Scientist: The target is a bacterial HigB family toxin from a type II toxin-antitoxin system, and the binder is a nanobody, numbered sequentially rather than by an antibody scheme.

Target: MRIIAWSTLAAYVEGHPETAVPLTRWRTLLRAAKWASMDDVRRAAPNATVLNAERVKFEVAGGKHRLIVVIDFGRQIAFVKFIGTHGEYDKIDALTVSRF

Starting binder: QVQLVESGGGLVQAGGSLRLSCAASGRTSSIAIVGWFRQAPGKEREFVAAIRWRGGSTYYADSVKGRFTISRDNAKNTVYLQMNSLKPEDTAVYYCAATDLLTTLYSNTELYEYWGQGTQVTVSS

Predicted starting complex, target first:
């Protein structure tokens, strides 16, 4: 699955060094994934929460950070919509946020 | 994609010098850090040195500090490892690696996405 855009997450690592390893592992998982539905996401990613038909929240670095993506199963693309601390996540609408 | 090709390995007597090169090609604008690692037979891969692609800050393992110098040619996509005062303990396969993450975890092999094929360095007594 393609990630759009990894460069956004690489920039986040610069300000949040504890996210380097978990985001690298998340990238490996996503790039290898061929998920066809949200059921595939739930089976493959125990740190994922399916928010709706297209949105998934991932917990990162022991839950200190939140990552939201929109998955296009047909095109096999994950669009990064939000990355932030759990405190920042509490202040946004996870179903509509589009920072990127 | 980034491709890395090492060169300059060989056989050298103790006290001698070698210069290793790591030529990067492909999407080199995404590189944040280039590192050198080495692996002796029966040992785990260990960190040698790293350089930030921009700004040129350098980092060294204690075992090589003062003997090895990592550098980058600003006009080329090539990183060098100048190895002076070589010891038999420096005998290993040397690998260059690259990451797009700007991090202080420069010795963590898991963070490096791209790896060269390795070049053998043998230091005889």
């Amino acid at each position: 699955m393609r990630i759009i855009a990894w460069s956004t997450l690489a920039a986040y690592v610069e300000g949040h060094p504890e996210t380097a390893v978990p985001l690298t592992r998340w990238r490996t998982l996503l790039r290898a994934a061929k998920w066809a539905s949200m059921d595939d996401v739930r089976r493959a990613a125990p740190n994922a929460t399916v928010l709706n038909a297209e949105r998934v929240k991932f917990e990162v670095a022991g839950g200190k950070h939140r990552l939201i993506v929109v998955i296009d199963f047909g095109r096999q693309i994950a669009f990064v919509k939000f990355i932030g601390t759990h405190g920042e996540y509490d202040k946004i609408d996870a179903l509509t946020v589009s920072r990127f | 994609q980034v491709q890395l090709v090492e060169s300059g390995g060989g056989l050298v007597q103790a006290g001698g010098s070698l210069r290793l090169s790591c030529a990067a090609s492909g999407r080199t604008s995404s590189i944040a850090i280039v590192g050198w690692f080495r692996q002796a037979p029966g040992k785990e891969r260990e960190f040698v040195a790293a350089i930030r692609w921009r700004g040129g800050s350098t980092y060294y393992a204690d075992s090589v500090k003062g003997r090895f110098t990592i550098s980058r040619d600003n006009a080329k996509n090539t990183v060098y490892l100048q190895m002076n005062s070589l010891k038999p303990e420096d005998t290993a396969v040397y690998y260059c690696a690259a990451t797009d993450l700007l991090t202080t975890l420069y010795s963590n092999t898991e963070l490096y996405e791209y790896w060269g094929q390795g070049t053998q360095v043998t230091v005889s007594s």

Where is the site?

Colleague: On the target's helical surface from Trp6 to about Arg31. All the structures and binding effects we discuss are computed, not measured.

Scientist: The first step is D100F, in the binder's CDR3 loop, where Asp100 hydrogen-bonds to target Trp6. Would this variant beat the starting design?

Colleague: Probably not; it should fall far short, with no reliable pose. Phenylalanine cannot make that hydrogen bond, which may be why.

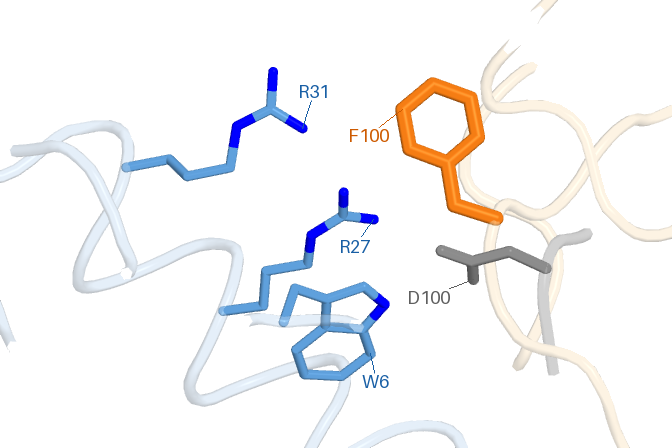
D100F near target Trp6, Arg27 and Arg31, with the old side chain gray, the new one orange and target residues blue. Dashes in these pictures mark polar contacts in a single prediction; the text counts only contacts that most of the models share.

Scientist: Tyr106, also in CDR3, has no steady target contact. Does Y106D leave affinity intact?

Colleague: No, predicted affinity drops sharply, and the pose becomes uncertain. Contacts don't explain it; perhaps the ring supports the loop.

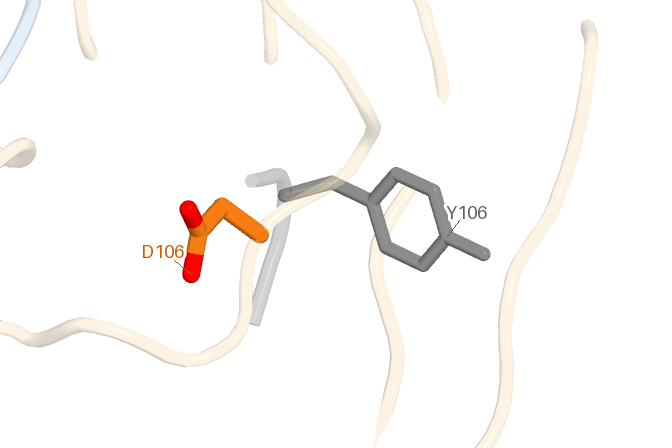
Y106D, with no target residue close enough to draw.

Scientist: In CDR3, Asp100 bonds to target Trp6, Asn108 grazes Val21, and Leu111 packs against Ala20, Val21 and Thr24. Does D100Y+N108L+L111F leave binding intact?

Colleague: No, modelled binding is badly impaired, with no dependable pose. Losing Asp100 again could suffice, but the mutations can't be separated.

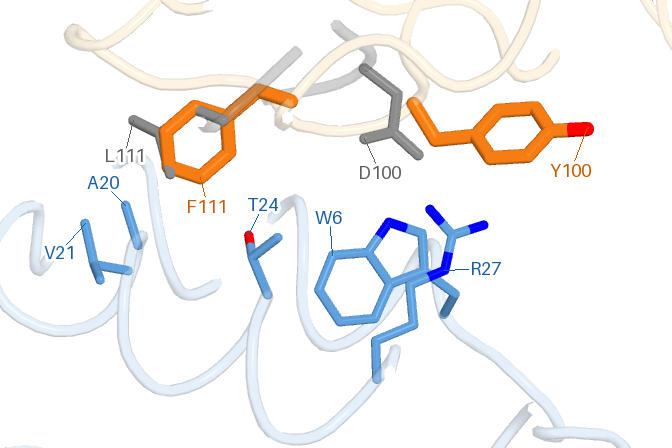
L111F and D100Y near target Trp6, Ala20, Val21, Thr24 and Arg27.

Scientist: Next is L101I+T103R+L105Y, all in CDR3. Leu101 rests on target Ala10 and Val13, Thr103 brushes Ala20, and Leu105 skims Pro17, Ala20 and Val21. Is the variant predicted to bind more strongly?

Colleague: No, much more weakly, and its placement is unclear. The bulkier residues may crowd the helices, though none is individually implicated.

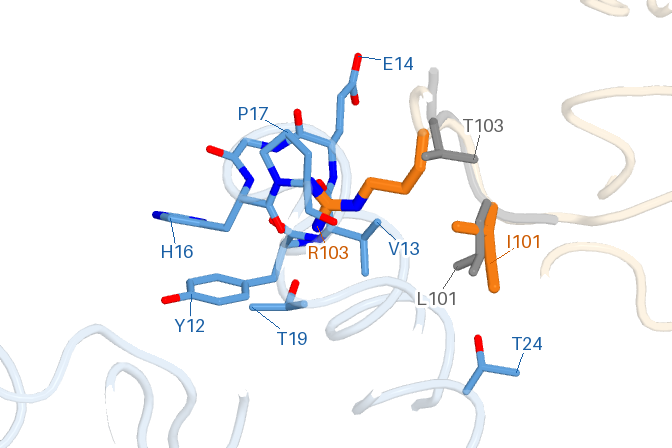
L101I and T103R laid onto the earlier pose, near target Val13, Glu14, Pro17 and Thr24.

Scientist: What would you expect from L101T alone, at that contact with target Ala10 and Val13?

Colleague: Expect far weaker binding, with no settled pose. Shorter, polar threonine probably covers that nonpolar patch poorly.

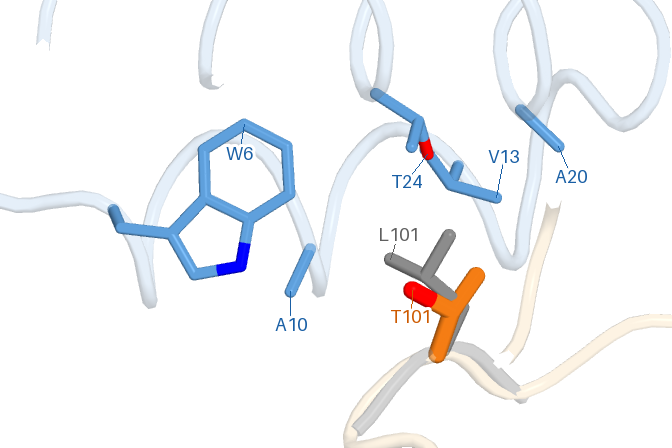
L101T laid onto the earlier pose, near target Trp6, Ala10, Val13, Ala20 and Thr24.

Scientist: CDR3's Leu102 lies against target Glu14. Would L102Y beat the best design so far?

Colleague: Most likely, by a wide margin, so it carries forward. Tyr102 still packs against Glu14, which gains a salt bridge with binder Arg54 in CDR2. The broad ring may hold the glutamate in position.

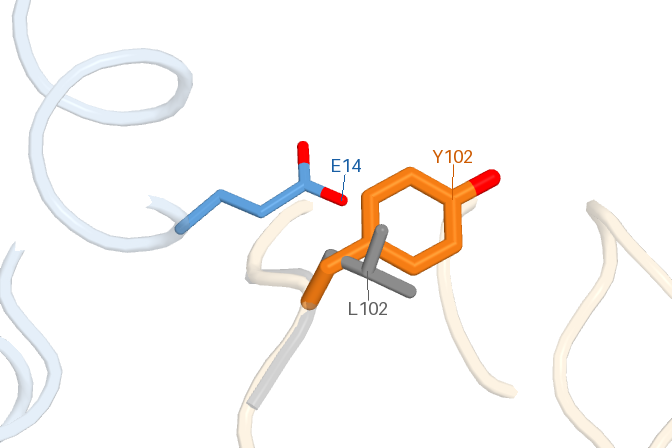
L102Y beside target Glu14.

Scientist: Now Tyr102 covers target Glu14, while binder Thr103 and Leu105 just reach Ala20 and Val21, respectively. Does Y102K+T103L+L105A preserve affinity?

Colleague: No, computed affinity falls steeply, leaving no trustworthy pose. Lysine's charge suits glutamate, but perhaps cannot replace the ring; the other mutations could also be responsible.

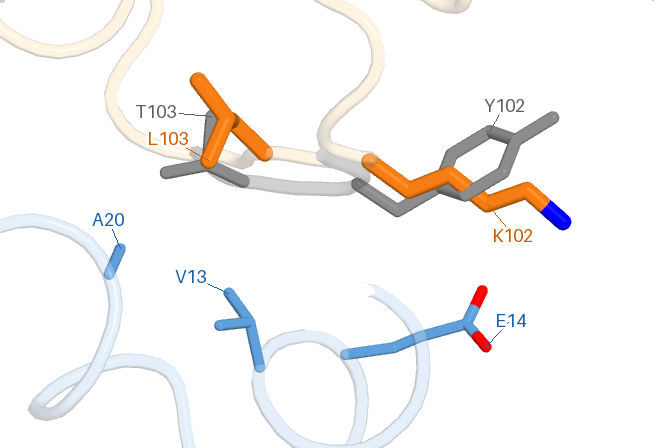
Y102K and T103L near target Val13, Glu14 and Ala20.

Scientist: Binder Leu111 sits against target Ala20, Val21 and Thr24. Does L111I leave binding intact?

Colleague: No, it greatly impairs predicted binding. Ile111 only grazes those residues. Binder Leu101 gains packing with Ala20 and Glu113 with Arg27, while Glu110 shifts its packing from Arg25 to Val21. Isoleucine's earlier branching seems to fit poorly in this version of the loop.

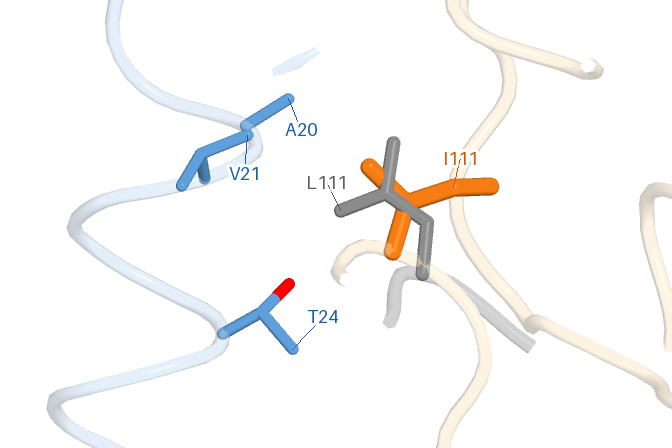
L111I near target Ala20, Val21 and Thr24.

Scientist: Tyr114, ending CDR3, makes no lasting target contact. Is Y114K predicted to bind more strongly?

Colleague: No, it appears comparable, and isn't kept. Lys114 also stays clear of the target, which probably explains the tolerance.

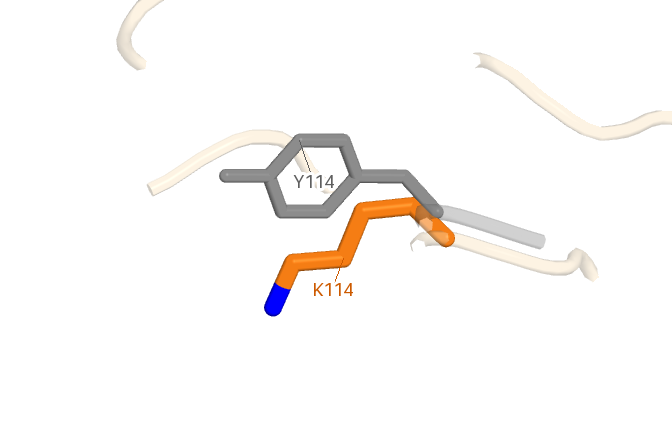
Y114K, with no target residue within drawing range.

Scientist: What would you expect from Y102V, replacing the ring on target Glu14?

Colleague: Much weaker binding, likely. Val102 still packs there, but binder Arg54 loses its salt bridge, supporting the idea that the ring steadies that pair.

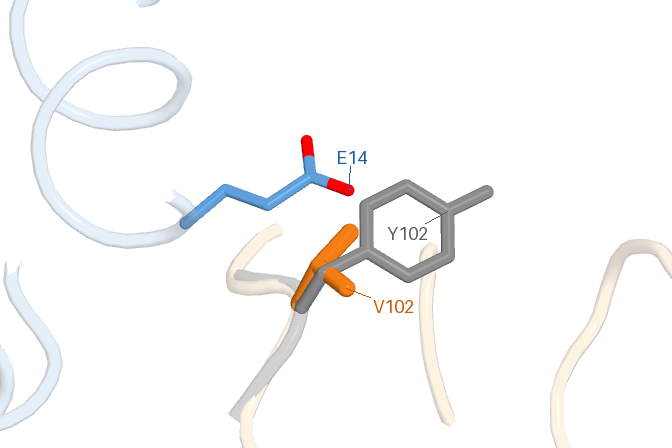
Y102V beside target Glu14.

Scientist: Binder Leu105 brushes target Val21, Leu111 contacts Ala20, Val21 and Thr24, and Tyr114 has no steady partner. Would L105V+L111I+Y114K beat the best design so far?

Colleague: Most likely, yes, and all three are kept. Val105 grazes Pro17 and Ala20, Ile111 and binder Thr103 pack against Ala20, and Glu110 moves its packing from Arg25 to Val21. Separately, L111I hurt and Y114K was neutral, so the smaller Val105 may let the loop resettle, but no step isolates it.

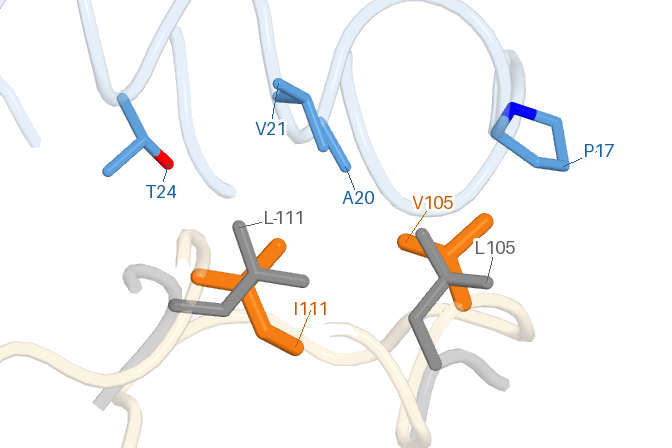
L111I and L105V near target Pro17, Ala20, Val21 and Thr24.

Scientist: CDR3's Thr104 lightly touches target Pro17. Does T104S leave affinity intact?

Colleague: Yes, predicted affinity is about the same, and threonine stays. Serine makes the same glancing contact, so the methyl group seems dispensable.

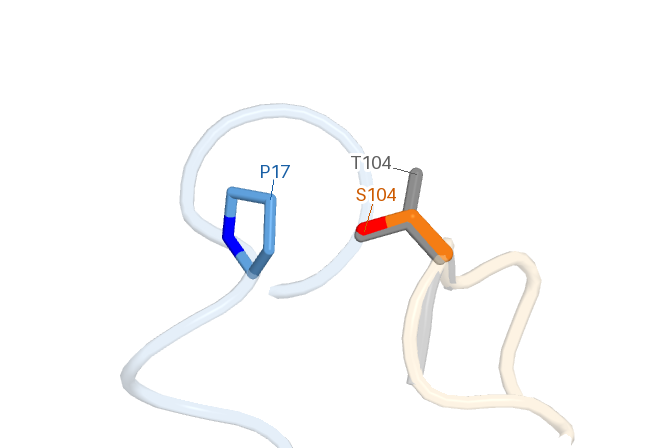
T104S beside target Pro17.

Scientist: Its neighbour Thr103 now packs against target Ala20. Does T103S leave binding intact?

Colleague: No, modelled binding suffers heavily. Ser103 merely skims Val13, Pro17 and Ala20. Here the methyl group probably supplies the close fit.

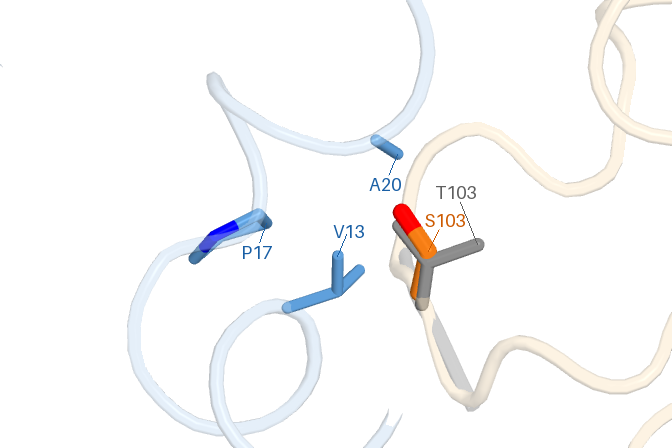
T103S near target Val13, Pro17 and Ala20.

Scientist: Arg52 in CDR2 grazes target Glu14, Tyr102 packs against it, and Thr104 brushes Pro17. Is R52L+Y102D+T104D predicted to bind more strongly?

Colleague: No, far more weakly, without a credible pose. Removing a positive charge and adding negative ones near Glu14 plausibly causes repulsion, and the ring is lost too. Their separate effects are unknown.

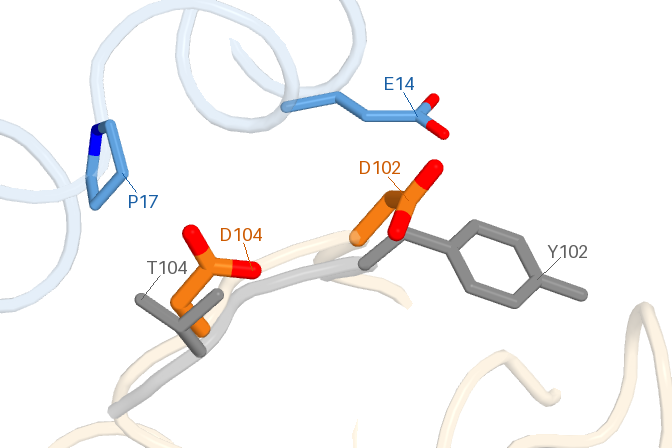
Y102D and T104D laid onto the earlier pose, near target Glu14 and Pro17.

Scientist: CDR3's Glu113 forms salt bridges with target Arg27 and Arg31. What would you expect from E113L?

Colleague: Stronger binding, probably, so it carries forward. Leu113 gives up those bridges and packs against Thr24. Exposed salt bridges compete with water, so a snug nonpolar contact may be worth more.

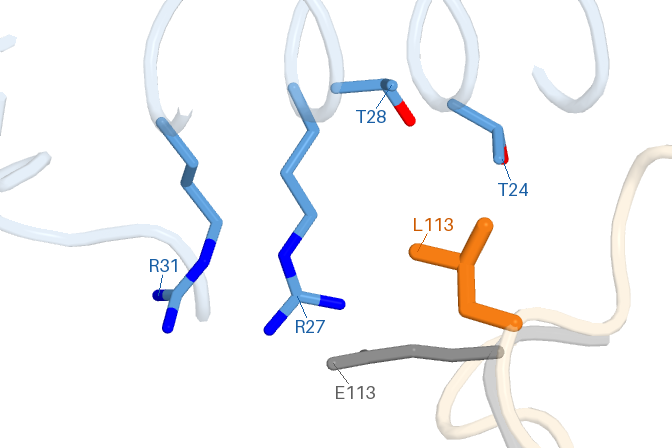
E113L near target Thr24, Arg27, Thr28 and Arg31.

Scientist: With Leu113 against target Thr24, would L113F beat the best design so far?

Colleague: Probably not; it should fall short. Phe113 only brushes Arg27, and binder Ile111 loses packing with Val21. The rigid ring may fit poorly and displace that neighbour.

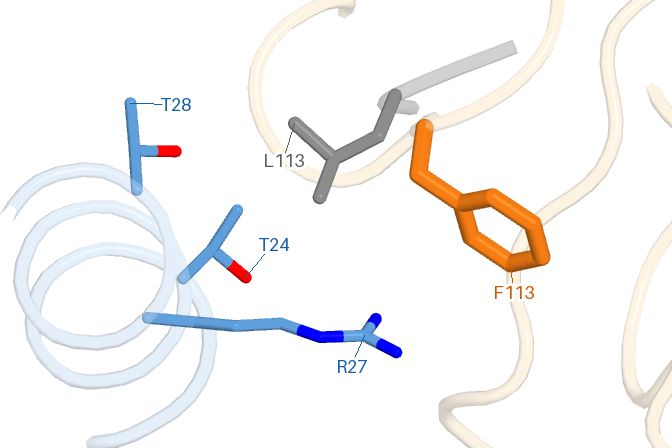
L113F near target Thr24, Arg27 and Thr28.

Scientist: Which design comes out best overall?

Colleague: The one carrying L102Y+L105V+L111I+E113L+Y114K. It is predicted to bind far better than the start, with a confidently modelled interface.

Final binder: QVQLVESGGGLVQAGGSLRLSCAASGRTSSIAIVGWFRQAPGKEREFVAAIRWRGGSTYYADSVKGRFTISRDNAKNTVYLQMNSLKPEDTAVYYCAATDLYTTVYSNTEIYLKWGQGTQVTVSS

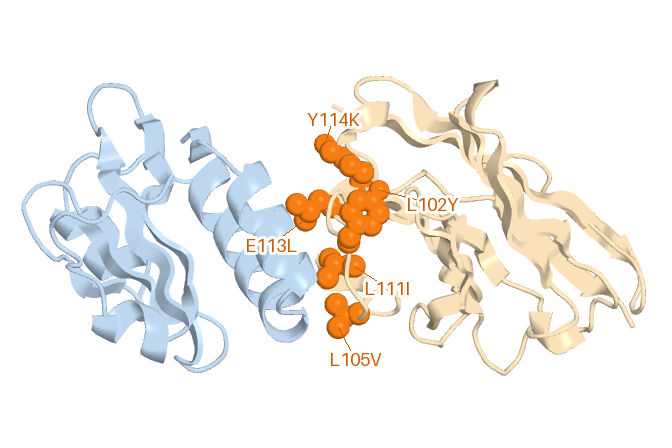
The whole final complex, with the target pale blue, the binder pale orange and side chains that differ from the start as orange spheres.

Scientist: So what does this target want from a binder?

Colleague: The predictions favor closely fitted nonpolar side chains along the helices: binder Leu101 against target Trp6, Ala10, Val13 and Ala20, Thr103 against Ala20, Ile111 against Ala20 and Val21, and Leu113 against Thr24. Isoleucine at 111 is favored only in company with Val105 and Lys114.

They also favor binder Tyr102 on target Glu14, with Arg54 supplying the opposite charge, and Asp100, which in the final model hydrogen-bonds to Trp6 and pairs with Arg27. Binder Glu110 packs against Val21 and pairs with Arg25, though no step tests it.

They argue against aromatic rings at binder positions 100 and 113, smaller side chains at 101 through 103, aspartate in place of Tyr106 and, less certainly, added negative charge near target Glu14. Serine at 104 and lysine at 114 appear tolerated.